The target is a STAS domain-containing protein from Mycobacteriaceae: MPAEVRACSRHLATVVSVRGEVTAADVDAVVEQVRRFVLPDTAFVLDLSRLTDVAPEGAALLTVIDDDCAAAGVEWALVSGPAAEALLDEPIRDRLLPLVKSVADALHDFADAMTTRRSLLLPMLKRSA

The starting design is an 82-residue minibinder: SERYRKLYFLFGLLRWMNREWRRRYGGKSEEEVRMMAEGFREQAEKKGMDVREVLEEILRVAEERGEEENAEIARRLIRALQ

The site has two main parts: a target loop running from L96 to V100, and a helical stretch from D105 to R127 that mixes charged residues with hydrophobic ones such as L120, L121 and M124. The binder's first helix spans both parts. Its second helix sits by target P123, M124 and R127, and its third approaches target R95 and L96.

The structures and outcomes here all come from computational prediction and its scoring of the interface, with no experiment to confirm them. Each design makes one mutation in the baseline, meaning the best binder so far, and is compared with it.

The first design changes Y to E at position 8, in the first helix, and is expected to reduce affinity. The tyrosine ring lies against target L96 and P98, whereas the glutamate version cannot be placed on the target with confidence. A short, charged side chain is probably a poor substitute for a ring on this nonpolar patch.

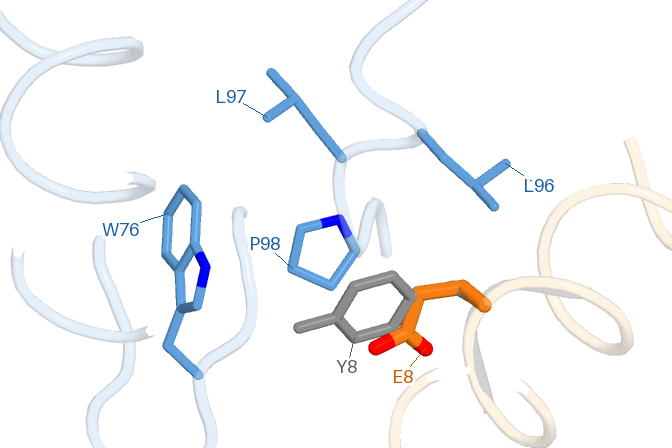
Y to E at binder position 8, with the old side chain in gray, the new one in orange, and target W76, L96, L97 and P98 in blue. The close-ups each come from a single predicted structure, whose polar contacts are dashed; the text follows the consensus of the predictions, so the two can differ.

One turn along, F to V at position 11 leaves the score about level. The phenylalanine reaches target L96 and the smaller valine does not. Elsewhere, binder Y25 gains a hydrogen bond to the backbone of target M124, and binder R65 a salt bridge to target D67, which may offset the loss. The baseline keeps F11.

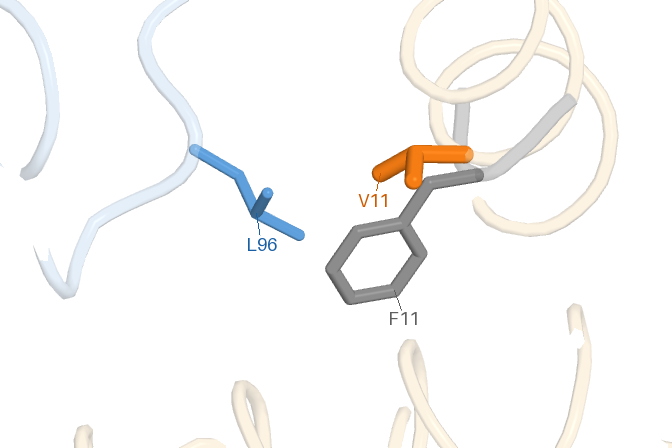
F to V at binder position 11, with target L96.

In the third helix, V to R at position 61 makes little difference to predicted affinity. Arginine preserves the valine's contact with target L96 and adds hydrogen bonds to the backbone of target R93 and D94. Binder Y8 also picks up target L97, while binder W16 loses target L121. New hydrogen bonds need not bring a net gain, and V61 stays.

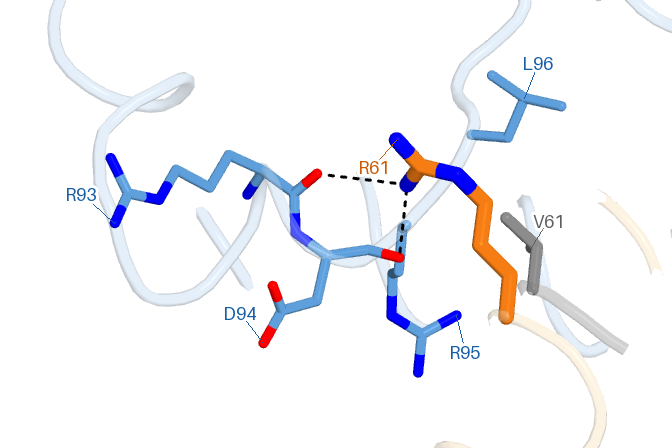
V to R at binder position 61, with target R93, D94, R95 and L96.

Changing E to A at position 32, in the second helix, is expected to enhance affinity. Neither residue makes lasting contact with the target, though binder Y25 gains a hydrogen bond to the backbone of target M124. That bond also appeared with V11, without a net benefit, so it is an incomplete explanation. Alanine's preference for helices may help. A32 joins the baseline.

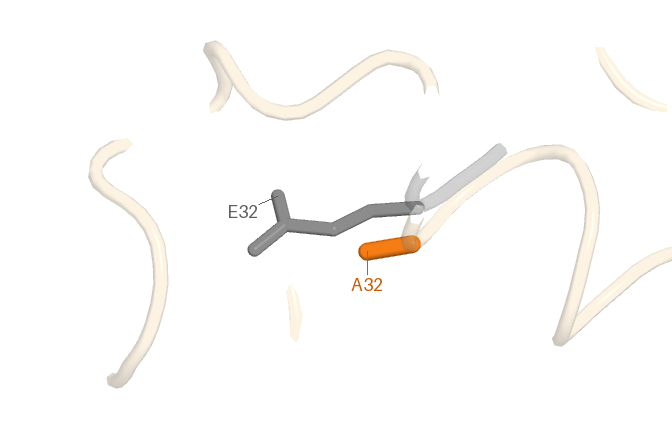
E to A at binder position 32, with no target residue near enough to show.

The design with R to N at position 19, in the first helix, is inferior by the score. Arginine only grazes target G73, asparagine has no consistent partner, and binder F9 gains a contact with target T116. These small shifts do not explain the decline.

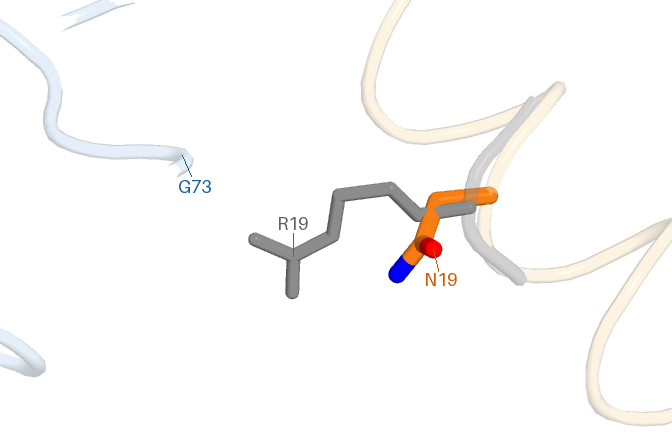
R to N at binder position 19, with target G73.

Near the start of the same helix, R to E at position 5 is expected to reduce affinity sharply. The arginine forms salt bridges with target D105 and D109 and rests against target V100. With glutamate, the prediction finds no reliable binding arrangement. The likely cause is the charge reversal, which turns attraction to an acidic patch into repulsion.

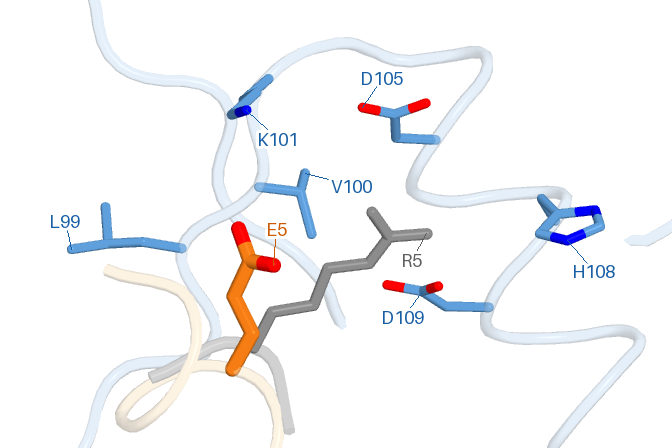
R to E at binder position 5, with target residues including V100, D105 and D109.

Swapping W to L at position 16, also in the first helix, gives a design that is far inferior by the score. Tryptophan spreads across target R117, L120 and L121, and the leucine complex is too uncertain to read contacts from. Hydrophobicity alone seems insufficient here, perhaps because leucine lacks a broad, flat face to lay against the target's arginine.

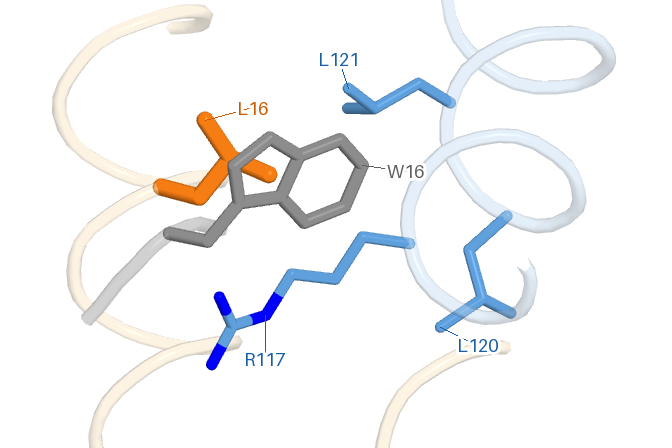
W to L at binder position 16, with target R117, L120 and L121.

In the third helix, E to R at position 64 is expected to enhance affinity. The glutamate just brushes target D94, an acid beside an acid. Arginine settles against D94 and donates a hydrogen bond to its backbone, so both its reach and its charge plausibly suit the spot. Binder Y8 also gains a contact with target V100 and a hydrogen bond to target D109. R64 is carried forward with A32.

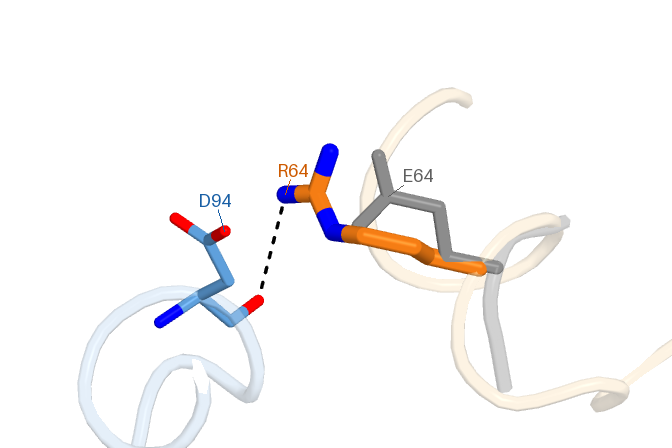
E to R at binder position 64, with target D94.

In a nearby binder loop, E to V at position 67 is inferior by the score. A faint contact with target A70 disappears, and binder Y8 loses its links to target V100 and D109. The effect may be indirect, since a branched valine could alter the loop and the way the binder sits.

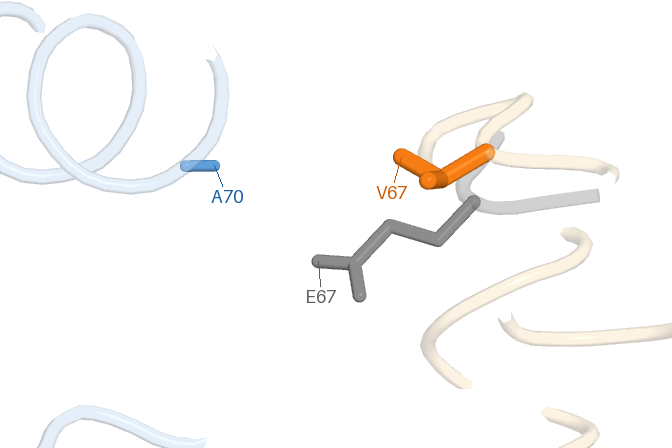
E to V at binder position 67, with target A70.

The mutation Y to W at position 4, in the first helix, leaves expected affinity essentially unchanged. Both rings cover target L96, L97 and L99, although tryptophan lacks the tyrosine's hydrogen bond to the L97 backbone. Binder Y8 again loses target V100 and D109, this time without a net penalty, which weakens that explanation for the previous design. Y4 remains.

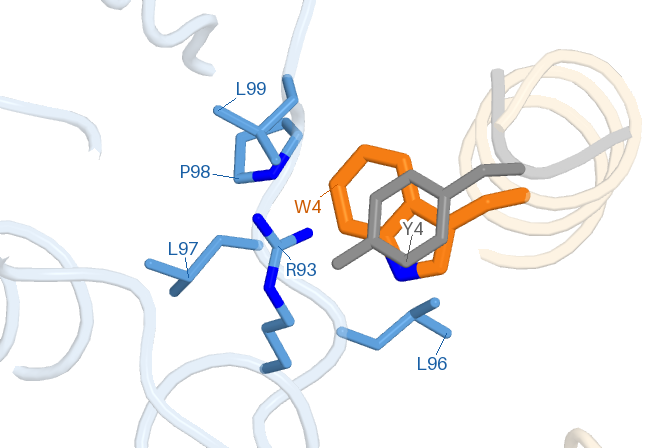
Y to W at binder position 4, with target R93, L96, L97, P98 and L99.

Changing I to L at position 58, in the third helix, produces a design that is superior by the score. Isoleucine has no regular contact with the target, and leucine only just reaches target L96. So light a touch hardly explains the gain; leucine may also fit the helix or the binder's interior better. L58 enters the baseline.

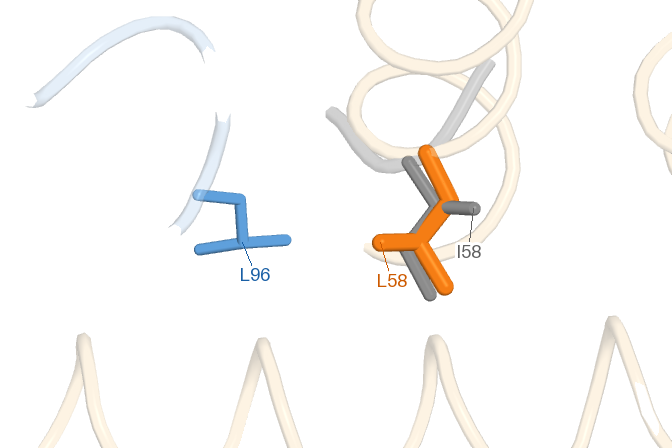
I to L at binder position 58, with target L96.

The design with R to S at position 19 scores on a par with the baseline. The binder's arginine now sits near target R117, positive beside positive, and serine removes that pairing without forming a contact of its own. Any repulsion there appears to cost little, and R19 is retained.

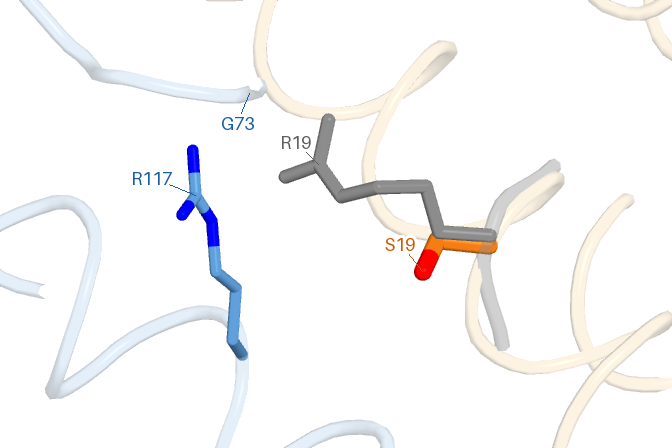
R to S at binder position 19, with target G73 and R117.

In the middle of the first helix, G to S at position 12 is expected to enhance affinity. Glycine offers only a backbone hydrogen bond to target R117, while serine bonds with both E75 and R117 on the target. A small hydroxyl group seems well suited to these charged neighbors, and replacing glycine may also steady the helix. Binder Y8 gains a contact with target L97 and gives up its hydrogen bond to target D109. S12 is carried forward.

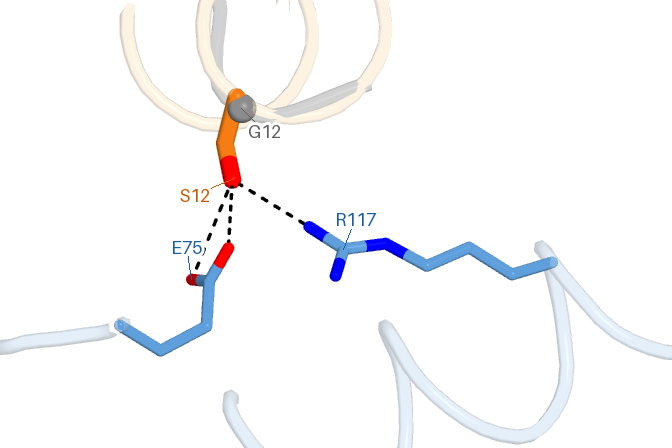
G to S at binder position 12, with target E75 and R117.

Next door, F to N at position 11 is expected to reduce affinity. Asparagine still touches target L96, but binder Y4, Y8 and R65 lose interactions with target R93, L97 and R95, respectively. Valine was tolerated here without reaching L96, so the trouble is more likely a polar amide in hydrophobic surroundings than the missing ring.

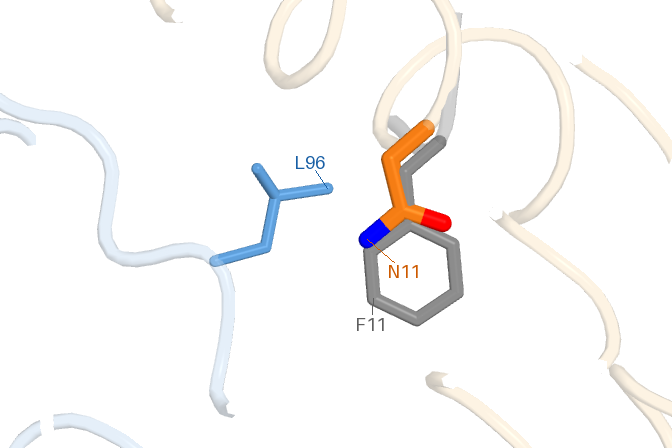
F to N at binder position 11, with target L96.

Changing R to M at position 19 has no clear effect on the score and is not kept. Like serine, methionine removes the positive charge near target R117 and finds no partner. Arginine therefore looks dispensable, and the earlier decline may reflect something particular to asparagine or to the baseline of that design.

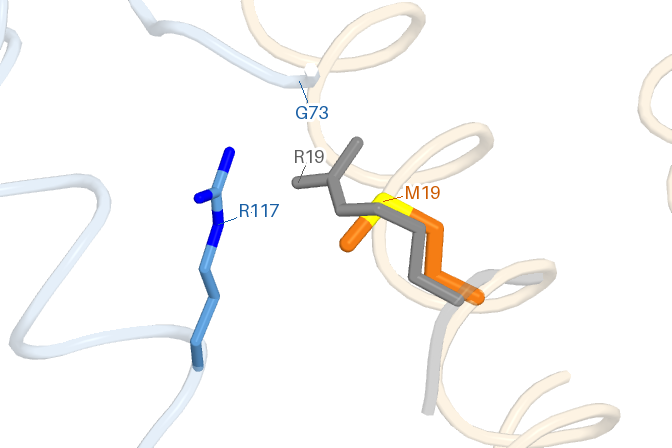
R to M at binder position 19, with target G73 and R117.

With W to Y at position 16, predicted affinity holds about steady. Tyrosine stays against target R117 but loses target L120 and L121, while binder M17 meets L120 and binder R64 leans on target D94. Set beside the leucine result, this suggests that an aromatic face next to target R117 is the important feature. The baseline keeps W16.

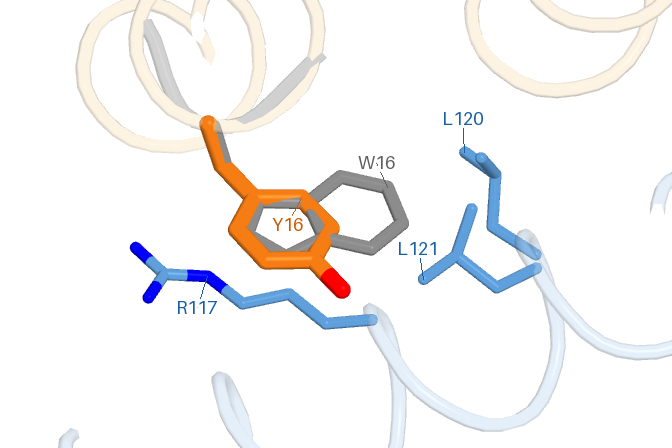
W to Y at binder position 16, with target R117, L120 and L121.

The design with Y to R at position 8 is inferior by the score. Arginine keeps the contact with target P98, hydrogen bonds to the backbone of target L99 and forms a salt bridge with target D109. However, it gives up target L96 and L97, and binder Y4 loses its hold on target R93. With both charges faring worse than tyrosine, covering the nonpolar loop seems to matter more than adding polar links.

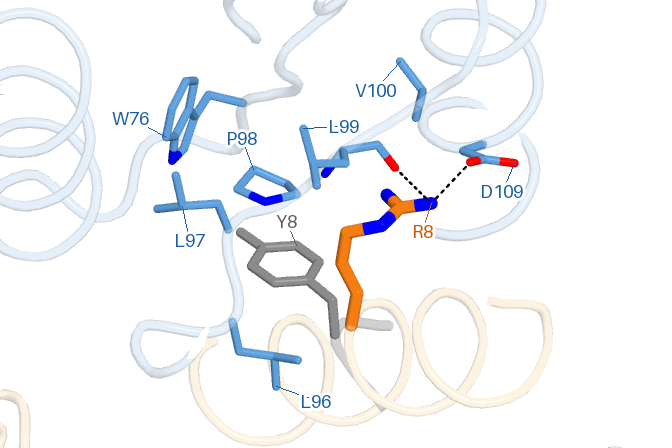
Y to R at binder position 8, with target residues including L96, L97, P98, L99 and D109.

In the second helix, M to V at position 35 is roughly neutral by the score. Valine meets target P123, M124 and R127 just as methionine does, so a smaller hydrophobic residue appears sufficient. Additions elsewhere, including a salt bridge from binder E38 to target R127, bring no net advantage, and M35 stays.

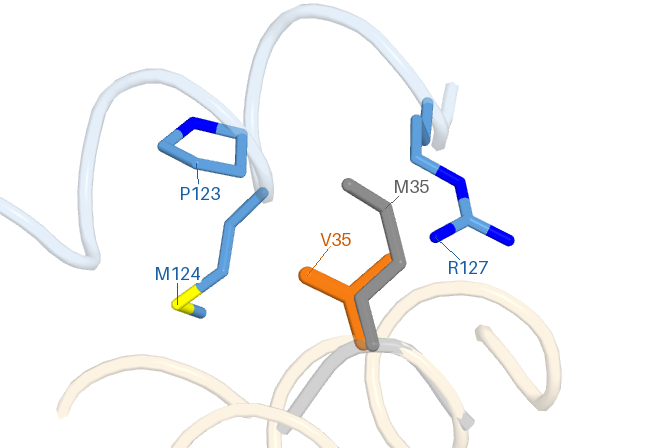
M to V at binder position 35, with target P123, M124 and R127.

In the first helix, R to L at position 15 is expected to reduce affinity. Arginine skims target A70, leucine makes no persistent contact, and binder R64 gains contact with target D94. The contacts leave this result unexplained.

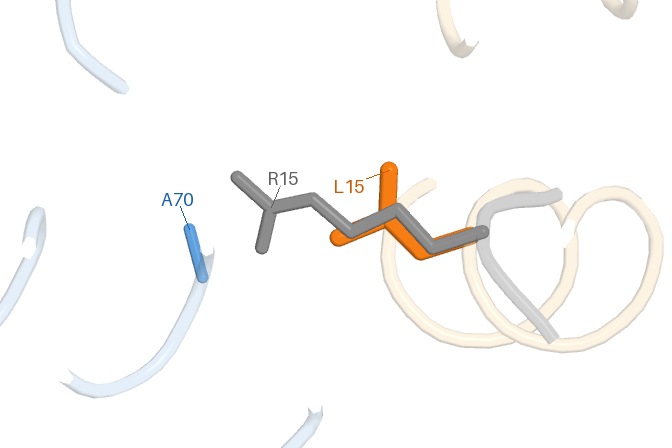
R to L at binder position 15, with target A70.

The best design overall combines G to S at position 12, E to A at position 32, I to L at position 58 and E to R at position 64. It is far superior to the start by the score, and its interface is predicted with confidence.

Its sequence is: SERYRKLYFLFSLLRWMNREWRRRYGGKSEEAVRMMAEGFREQAEKKGMDVREVLEELLRVAERRGEEENAEIARRLIRALQ

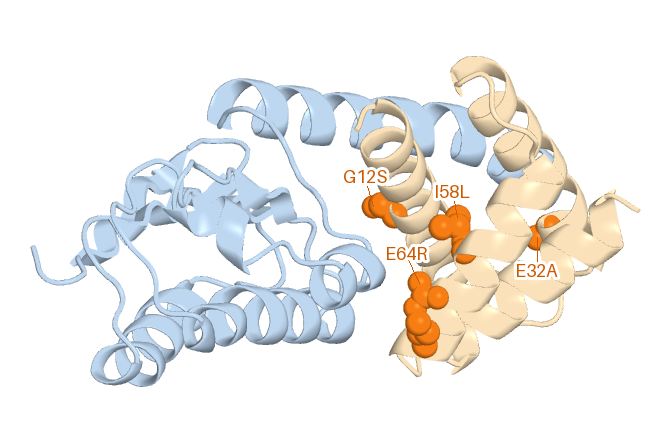
The whole final complex, with the target in pale blue, the binder in pale orange, and the side chains that differ from the start as orange spheres.

Against this target, the predictions favor a binder that surrounds the loop at target L96 with nonpolar surface, supplied here by binder Y4, L7, Y8, F11 and V61. Position 4 accepts either tyrosine or tryptophan, position 8 prefers tyrosine to either charged residue tried, and position 11 tolerates a smaller side chain that is still hydrophobic. Along the target's helical stretch, they favor an aromatic ring at binder position 16 against target R117, and accept methionine or valine at position 35 beside target P123 and M124.

The favored polar residues are an arginine at binder position 5 facing the acidic patch around target D109, a serine at 12 linking target E75 and R117, and an arginine at 64 reaching the backbone of target D94. Residues with little direct contact count too: the score prefers alanine at binder position 32 and leucine at 58.

The changes most strongly disfavored are an acid at binder position 5 and leucine in place of the ring at 16. The predictions also argue against a charge at 8, asparagine at 11 or 19, leucine at 15 and valine at 67.